Client: The target is a DsbA family protein from Streptomyces.
Target sequence: MSDTDTTAPVVLDVWCELQCTDCRTALDDLRALRARFGERLEIRLRHFPLEKHKHSYAAAQAAEEAAEQGQGWPYAEAVLARAEELEKRGEPLLTEVAAGLGLDAEEIDTALIDGRHMLVVDADQAEGKAIGVTGTPTYVIGGERLDGGKSQEGLRERVEEIAERLLAG
Starting binder: MGKPLSREERKKLRERLLEIADKRVKDISIGVAPPDSKYGPSSLIVIRRISDSEIRTYIIVAKSSEEAIEKLEEFLEEIEKQ

Structure prediction before any mutation:
Amino acid sequence: MSDTDTTAPVVLDVWCELQCTDCRTALDDLRALRARFGERLEIRLRHFPLEKHKHSYAAAQAAEEAAEQGQGWPYAEAVLARAEELEKRGEPLLTEVAAGLGLDAEEIDTALIDGRHMLVVDADQAEGKAIGVTGTPTYVIGGERLDGGKSQEGLRERVEEIAERLLAG
Amino acid sequence: MGKPLSREERKKLRERLLEIADKRVKDISIGVAPPDSKYGPSSLIVIRRISDSEIRTYIIVAKSSEEAIEKLEEFLEEIEKQ
């Protein structure tokens, strides 16, 4: 921890997969957290593709490429908004979402062909499993794991409480 | 070295390989290496997700689409014996 850097943000890791409707529901809370804390809270997308969702692994890889193009969360949110279409259409939807955001959609497609982000996605999932993540969404902040897969009631408030404590020092 | 595949040829190869793998073994993901890969054209990166905690990475070296398909089928036969 760099406690000599008074501008360092508090980190909220969100373990998520992009066909999960619970993750889509959580987006309202994430927007509220961004609005409340601004740059003092860094919300990180951590990948946890689920076997039951055929396209979640590809979607995670596409989101990593979108992040390299500077729009990781906008891309992930757009994919989550269209999760039912993703289930039916697969990878063509992923490039369509990228184009709609003004990203380099051909590079998204090439990243999937190359498998260039496979290991990053796998590393996220392995880390999540190592710290006890069993479903999505799962929040980790201040060393505390908060499970949102069954209920998201009170989770935003708990995240706010932890973030305020960490920011106070 | 075999001829480099175009992006569209790599895309079609990947789609074919995934179709083959999906018929036989669950939880296989495949990338087709770009033309400048040190492993050569048509080489594959294969991820097998055996369980929540066991993920294995394989490199299949191939010089052509036909060789890549053949070697993937051999790979699938080997893991089916396990």
């Amino acid at each position: 921890m760099s406690d000599t850097d008074t501008t360092a943000p508090v980190v909220l890791d969100v373990w998520c997969e992009l066909q999960c409707t619970d993750c889509r529901t959580a987006l309202d809370d994430l927007r509220a957290l961004r609005a409340r804390f601004g740059e003092r809270l860094e919300i990180r997308l951590r990948h946890f593709p689920l076997e039951k969702h055929k396209h979640s692994y590809a979607a995670a890889q596409a989101a990593e490429e979108a992040a390299e193009q500077g729009q990781g969360w906008p891309y992930a949110e757009a994919v989550l908004a269209r999760a039912e279409e993703l289930e039916k259409r697969g990878e063509p939807l992923l490039t369509e979402v990228a184009a709609g955001l003004g990203l380099d959609a051909e590079e998204i497609d090439t990243a999937l062909i190359d498998g260039r982000h496979m290991l990053v996605v796998d590393a996220d999932q392995a880390e999540g499993k190592a710290i006890g993540v069993t479903g999505t969404p799962t929040y980790v902040i201040g060393g505390e794991r908060l499970d949102g897969g069954k209920s998201q009631e009170g989770l935003r408030e708990r995240v706010e409480e932890i973030a305020e404590r960490l920011l106070a020092g | 070295m075999g001829k480099p595949l175009s992006r569209e040829e790599r895309k079609k190869l990947r789609e074919r390989l995934l179709e083959i793998a999906d018929k036989r073994v669950k939880d296989i993901s495949i990338g087709v290496a770009p033309p400048d890969s040190k492993y050569g054209p048509s080489s594959l990166i294969v991820i097998r997700r055996i369980s929540d905690s066991e993920i294995r990475t394989y490199i299949i070296v191939a010089k052509s689409s036909e060789e890549a398909i053949e070697k993937l089928e051999e790979f699938l036969e080997e893991i089916e014996k396990q």
Both the structures and the verdicts on binding here are computed, not measured at the bench. The first candidate combines D27E in a loop, I47L on strand 2 and S53A in another loop. In the start, binder D27 sits near target E51, a like charge, and I47 packs against target M118. How does it fare?

Consultant: It is predicted to diminish binding, so the start remains the best design so far. E27 now packs on target Y57 and hydrogen-bonds to Q61, but L47 loses its steady contact with M118. The whole pose also shifts, and binder V32 gives up its backbone pairing with target I113. With three mutations together, none can be singled out.

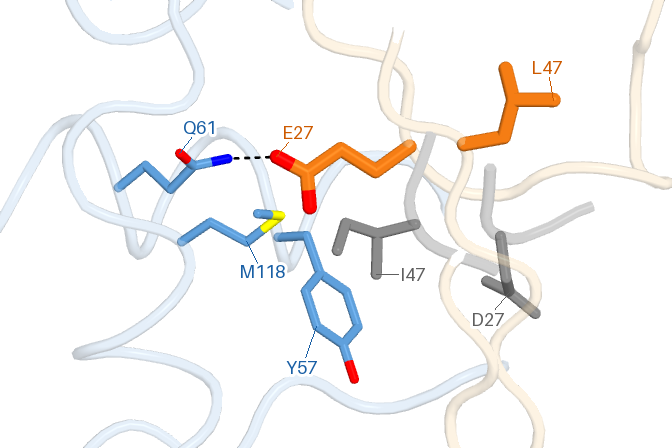
Close-up of D27E and I47L with target Y57, Q61 and M118 in blue; old side chains are gray, new ones orange. Only one of the repeated predictions is pictured each time, with dashes for its possible hydrogen bonds; only those that persist from model to model count as bonds in the text.

Client: Next, R14P, D27T and D52T on the start. Binder R14, on helix 1, forms a salt bridge with target E91, hydrogen-bonds to the backbone of L112 and packs on L112 and I113. D52, in a loop, pairs with target K129.

Consultant: This candidate is expected to be a much weaker binder, and the start stands. The prediction no longer settles on a reliable placement, so there are no new contacts to read. Proline suits the middle of a helix poorly and cannot replace arginine's charge, which may contribute, but the three changes are not separated.

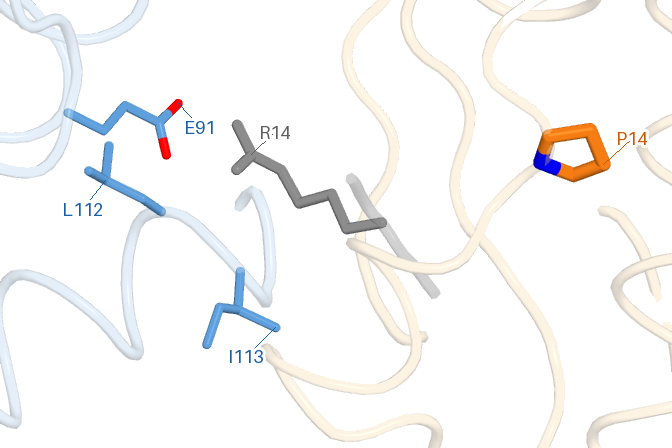
Close-up of R14P, laid onto the earlier pose, with target E91, L112 and I113.

Client: What about R7K alone? Binder R7, on helix 1, forms salt bridges with target E106 and D109 and hydrogen-bonds to T110.

Consultant: No real change in affinity is expected, and the mutation is not carried forward. K7 keeps both salt bridges, the bond to T110 and the one to the backbone of E106. The likely reason is that lysine preserves the positive charge this acidic patch favors.

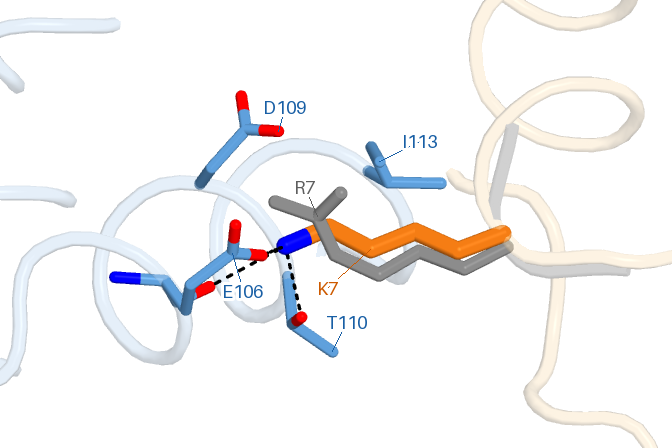
Close-up of R7K with target E106, D109, T110 and I113.

Client: R49Y, again on the start? Binder R49, on strand 2, hydrogen-bonds to target Q125 and to the backbone of P49, but lies near K129, another positive charge.

Consultant: It is predicted to leave binding about where it was, so the start is kept. Y49 finds no steady target contact, and the pose shifts. Binder R7 loses its salt bridge with target E106, while K26 gains hydrogen bonds to the backbone of E51 and H53. These losses and gains may roughly cancel.

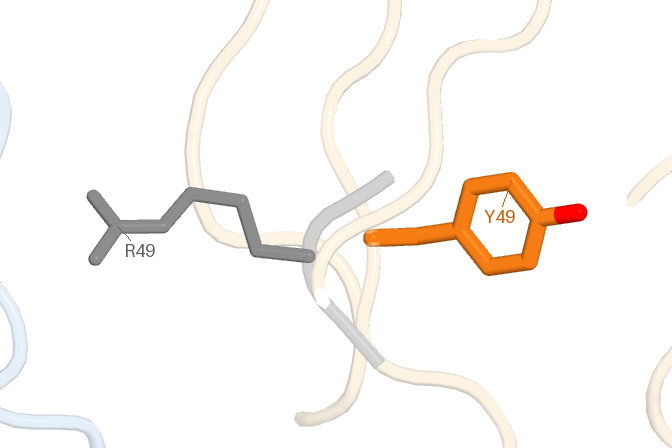
Close-up of R49Y, the old binder laid onto the new pose, with no target residue near enough to be drawn.

Client: And D52Q, which removes the loop residue's negative charge?

Consultant: The complex is predicted to be neither stabilized nor destabilized, and D52 stays. The salt bridge with target K129 goes, but so does the like charge near E51. Q52 also makes a hydrogen bond to K129 through its own backbone. That trade may explain the even result.

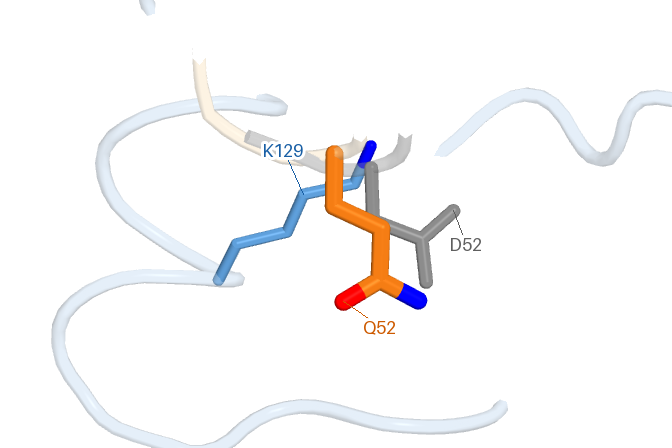
Close-up of D52Q with target K129.

Client: I55A trims a side chain on strand 3 that packs on target D122.

Consultant: It is expected neither to help nor to hurt, so I55 is retained. A55 only grazes D122 and Q125, while the backbone of binder D52 picks up a hydrogen bond to Q125. The lost packing seems to matter little here, perhaps because it is against a polar residue.

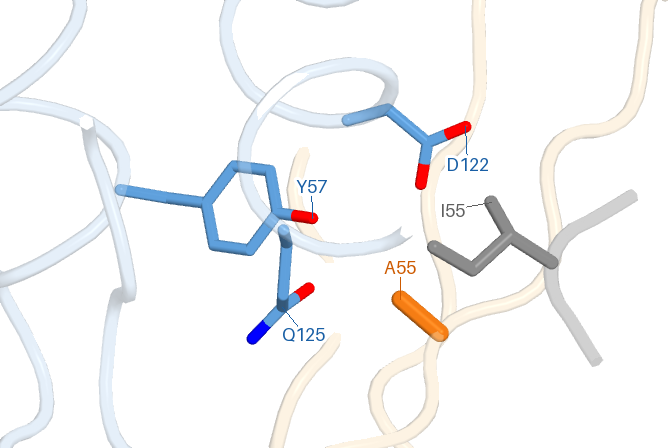
Close-up of I55A with target Y57, D122 and Q125.

Client: I47Y puts an aromatic ring where I47 meets target M118. Does the extra size pay?

Consultant: This one is predicted to destabilize the complex, and the start remains the reference. Y47 still packs on M118 and adds L119, yet binder R7 loses its packing on target I113. The larger ring may fit less comfortably, though the contacts alone do not settle why.

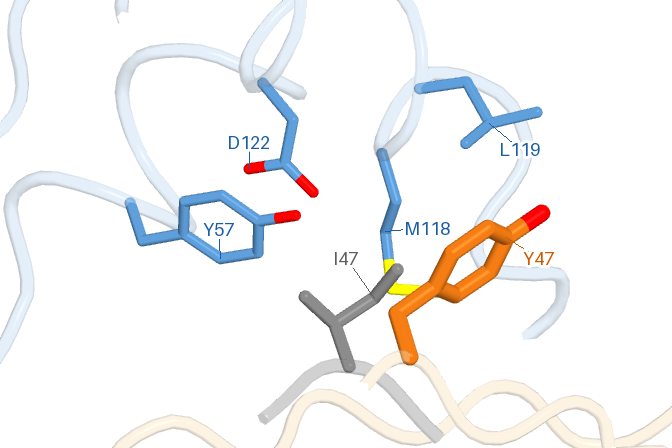
Close-up of I47Y with target Y57, M118, L119 and D122.

Client: R10Y is also on helix 1. R10 packs on target I113 and forms a salt bridge with D114.

Consultant: A large loss of affinity is expected, so R10 stays in the best design so far. The predicted complex no longer has a dependable pose. Tyrosine offers no positive charge to answer D114, which is a plausible reason for the drop.

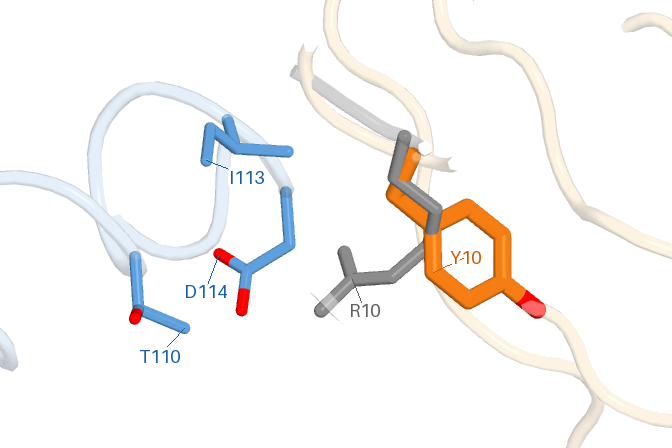
Close-up of R10Y with target T110, I113 and D114.

Client: Back to position 49, this time with R49Q, which is polar but uncharged.

Consultant: It is predicted to boost binding greatly and becomes the best design so far. The contacts do not account for the size of the gain: Q49 itself has no steady partner. Elsewhere the pose shifts, and binder Y39 now packs on target G115 and L119 and hydrogen-bonds to the G115 backbone, while I47 leaves M118. Relief from nearby K129 may help, but R49Y removes the same charge without benefit, so that cannot be the whole story.

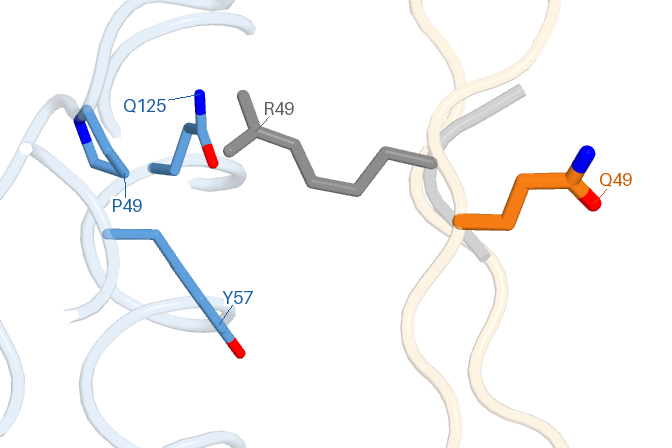
Close-up of R49Q with target P49, Y57 and Q125.

Client: Building on R49Q, the next candidate adds D27N, Y39L and I47K. Here D27 still faces target E51, Y39 holds G115 and L119 from a loop, and I47 lacks a steady contact.

Consultant: The trio is expected to enhance affinity, and all three mutations join R49Q in the best design so far. N27 hydrogen-bonds to target E51 where a like charge sat before. K47 packs on Y57 and M118 and forms a salt bridge with D122, replacing one made by binder R48. L39 gives up the contacts of Y39. The new polar and charged pairings plausibly help, but the credit cannot be divided.

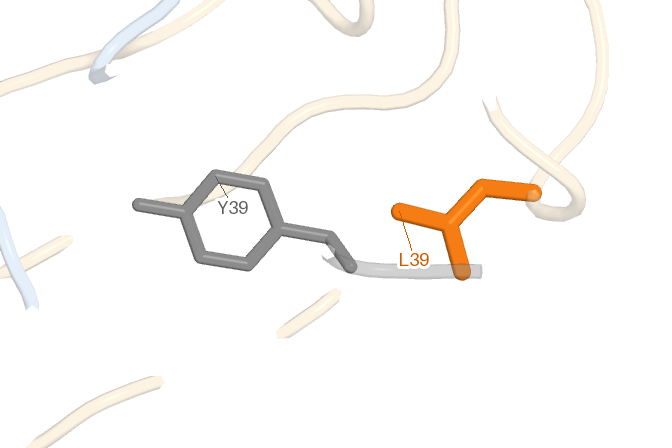
Close-up of Y39L, the old binder laid onto the new pose, with no target residue near enough to be drawn.

Client: V61I, in a loop, enlarges a side chain with no steady target contact.

Consultant: Binding is predicted to hold level, and V61 is kept. I61 does not reach the target either, so a small hydrophobic swap there has little to act on.

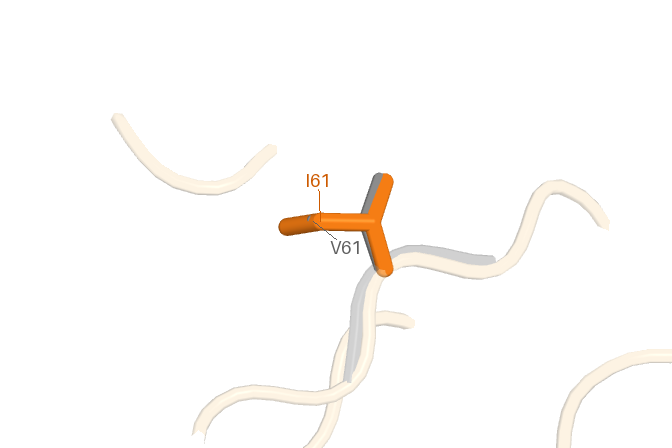
Close-up of V61I, with no target residue near enough to be drawn.

Client: R14K keeps the positive charge on helix 1. Is that enough?

Consultant: No, it is expected to be a far weaker binder, and R14 stays. K14 retains the salt bridge with target E91, the bond to the L112 backbone and the packing on I113, but loses its packing on L112. Arginine's larger head group may matter here, though that one lost contact hardly explains so steep a fall.

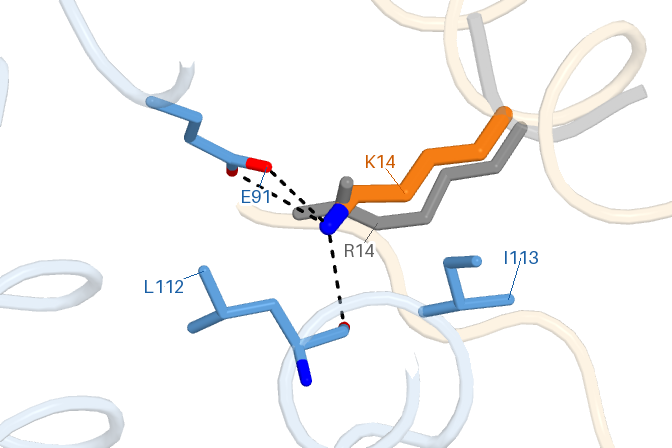
Close-up of R14K with target E91, L112 and I113.

Client: E70K reverses a charge on helix 2, away from the interface.

Consultant: It is predicted to make no meaningful difference, so E70 is unchanged in the best design so far. Neither side chain has a steady target contact, which fits the flat result.

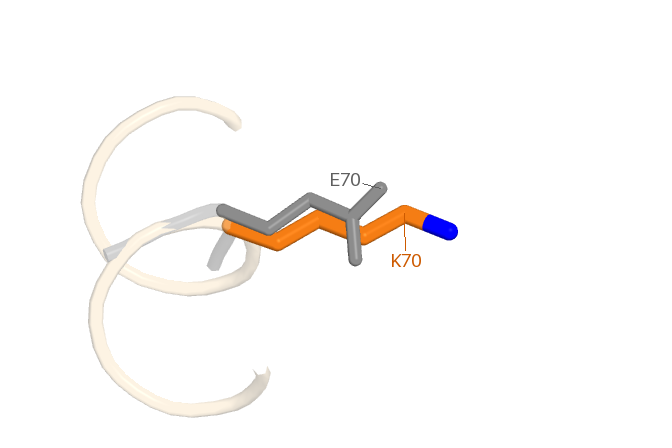
Close-up of E70K, with no target residue near enough to be drawn.

Client: Now G31Y on strand 1, P34L in a loop and I45A on strand 2. P34 packs on target D114, and I45 on M118.

Consultant: Together they are predicted to destabilize the complex severely, and none is adopted. Y31 does gain packing on target Y57, D114 and G115 and a hydrogen bond to Q61. Against that, L34 and A45 lose most of their contact, the pose shifts, and binder R14 lets go of L112. A bulky ring in place of glycine may force that shift, but the group cannot be untangled.

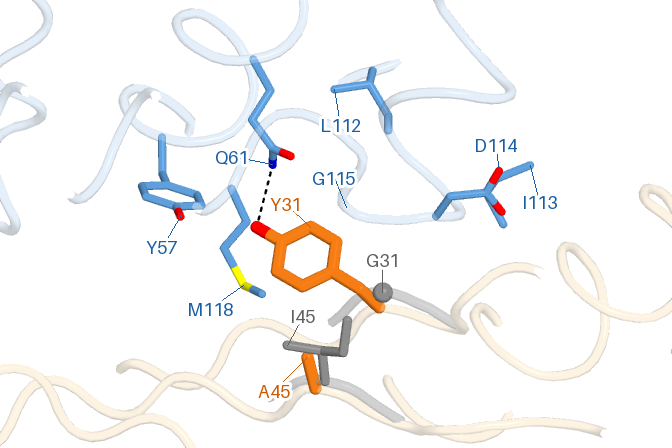
Close-up of G31Y and I45A with target Y57, Q61, L112, I113, D114, G115 and M118.

Client: S29F, on strand 1, sets a phenylalanine against target Y57, where the serine already packs.

Consultant: Affinity is expected to stay about the same, so S29 remains. F29 packs on the same tyrosine; its added aromatic surface brings no predicted advantage.

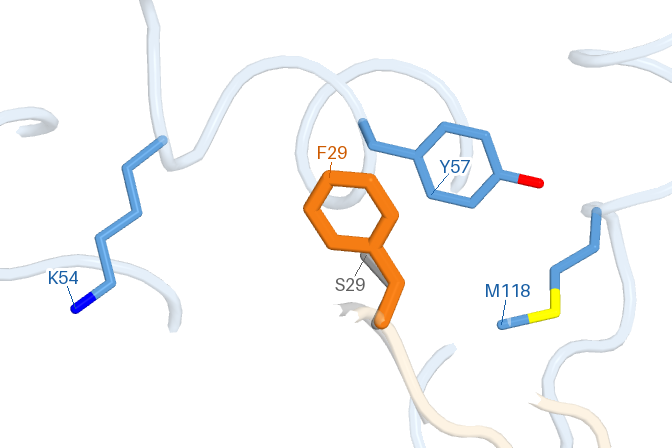
Close-up of S29F with target K54, Y57 and M118.

Client: R7N, S29T and E54A come together next. E54, on strand 3, only grazes target Q125.

Consultant: The combination is expected to hurt, leaving the best design so far as it is. N7 loses the salt bridges with target E106 and D109 and merely brushes T110, whereas T29 and A54 keep much the same contacts as before. Loss of positive charge at position 7 is the likeliest cause, though this candidate does not isolate it.

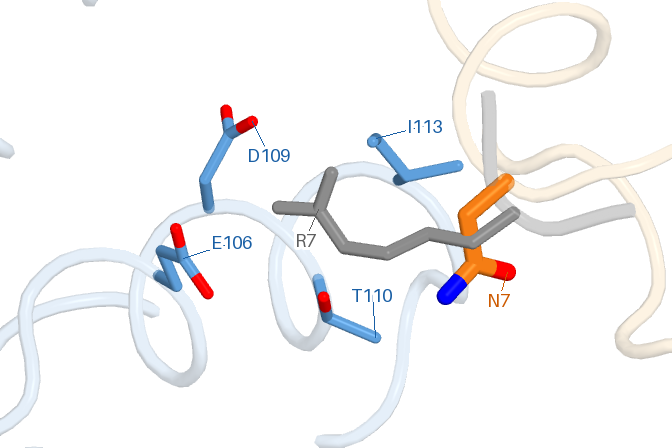
Close-up of R7N with target E106, D109, T110 and I113.

Client: What of N27D, I30R and D52N? N27 bonds to target E51, I30 lies near L112, I113 and M118, and D52 packs on L50 and hydrogen-bonds to the E51 backbone.

Consultant: This is predicted to reduce affinity drastically, and all three are left out. No trustworthy pose emerges. D27 would restore a like charge beside E51, and R30 would place a charge near mostly hydrophobic residues; either could contribute, but the result does not say which.

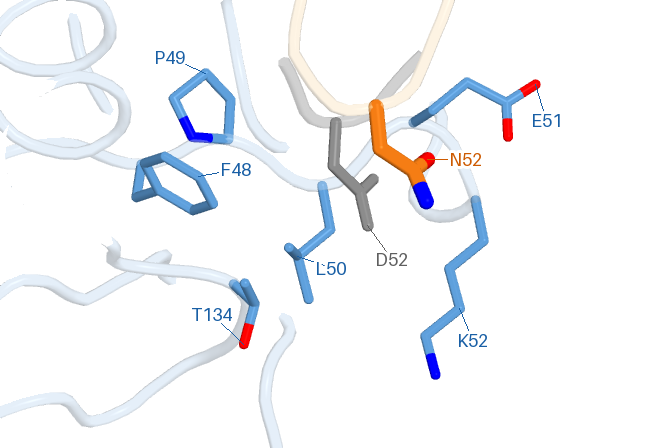
Close-up of D52N, laid onto the earlier pose, with target F48, P49, L50, E51, K52 and T134.

Client: Which design comes out on top overall?

Consultant: The one carrying D27N, Y39L, I47K and R49Q, which is predicted to bind far more strongly than the start.
Final binder: MGKPLSREERKKLRERLLEIADKRVKNISIGVAPPDSKLGPSSLIVKRQISDSEIRTYIIVAKSSEEAIEKLEEFLEEIEKQ

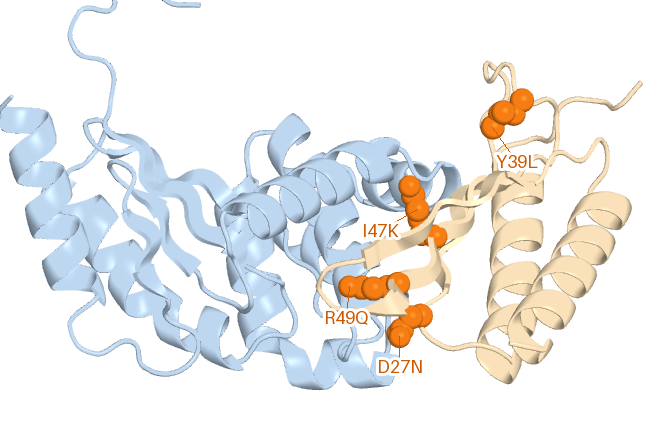
The whole final complex, target pale blue and binder pale orange, with the changed side chains as orange spheres.

Client: So what does this target want from a binder?

Consultant: Above all, the predictions favor a positively charged helix 1 against the target's acidic patch. R7 meets E106 and D109, and lysine serves there too; R10 answers D114, K11 answers D109, and R14 answers E91. Position 14 appears to need arginine itself, since even lysine is predicted to cost a great deal.

On strand 2, position 49 favors glutamine over arginine or tyrosine. In the final pose Q49 hydrogen-bonds to the backbone of target P49 and packs on E51. Lysine looks suitable at position 47, where it reaches D122, Y57 and M118, while tyrosine is predicted to hurt. Asparagine at position 27 bonds to E51 and avoids a like charge. K47 and N27 arrive together with L39, however, so their separate value stays open.

Other positions look forgiving: 29 accepts serine or phenylalanine, and 61 and 70 lie out of reach. Glutamine at 52 and alanine at 55 are neutral too, though tested only in the start.

The predictions advise against removing the positive charge at position 10, and probably at 7. More tentatively, because the evidence comes from combined mutations, they favor keeping G31, P34 and I45, keeping charge away from position 30, and keeping proline out of position 14.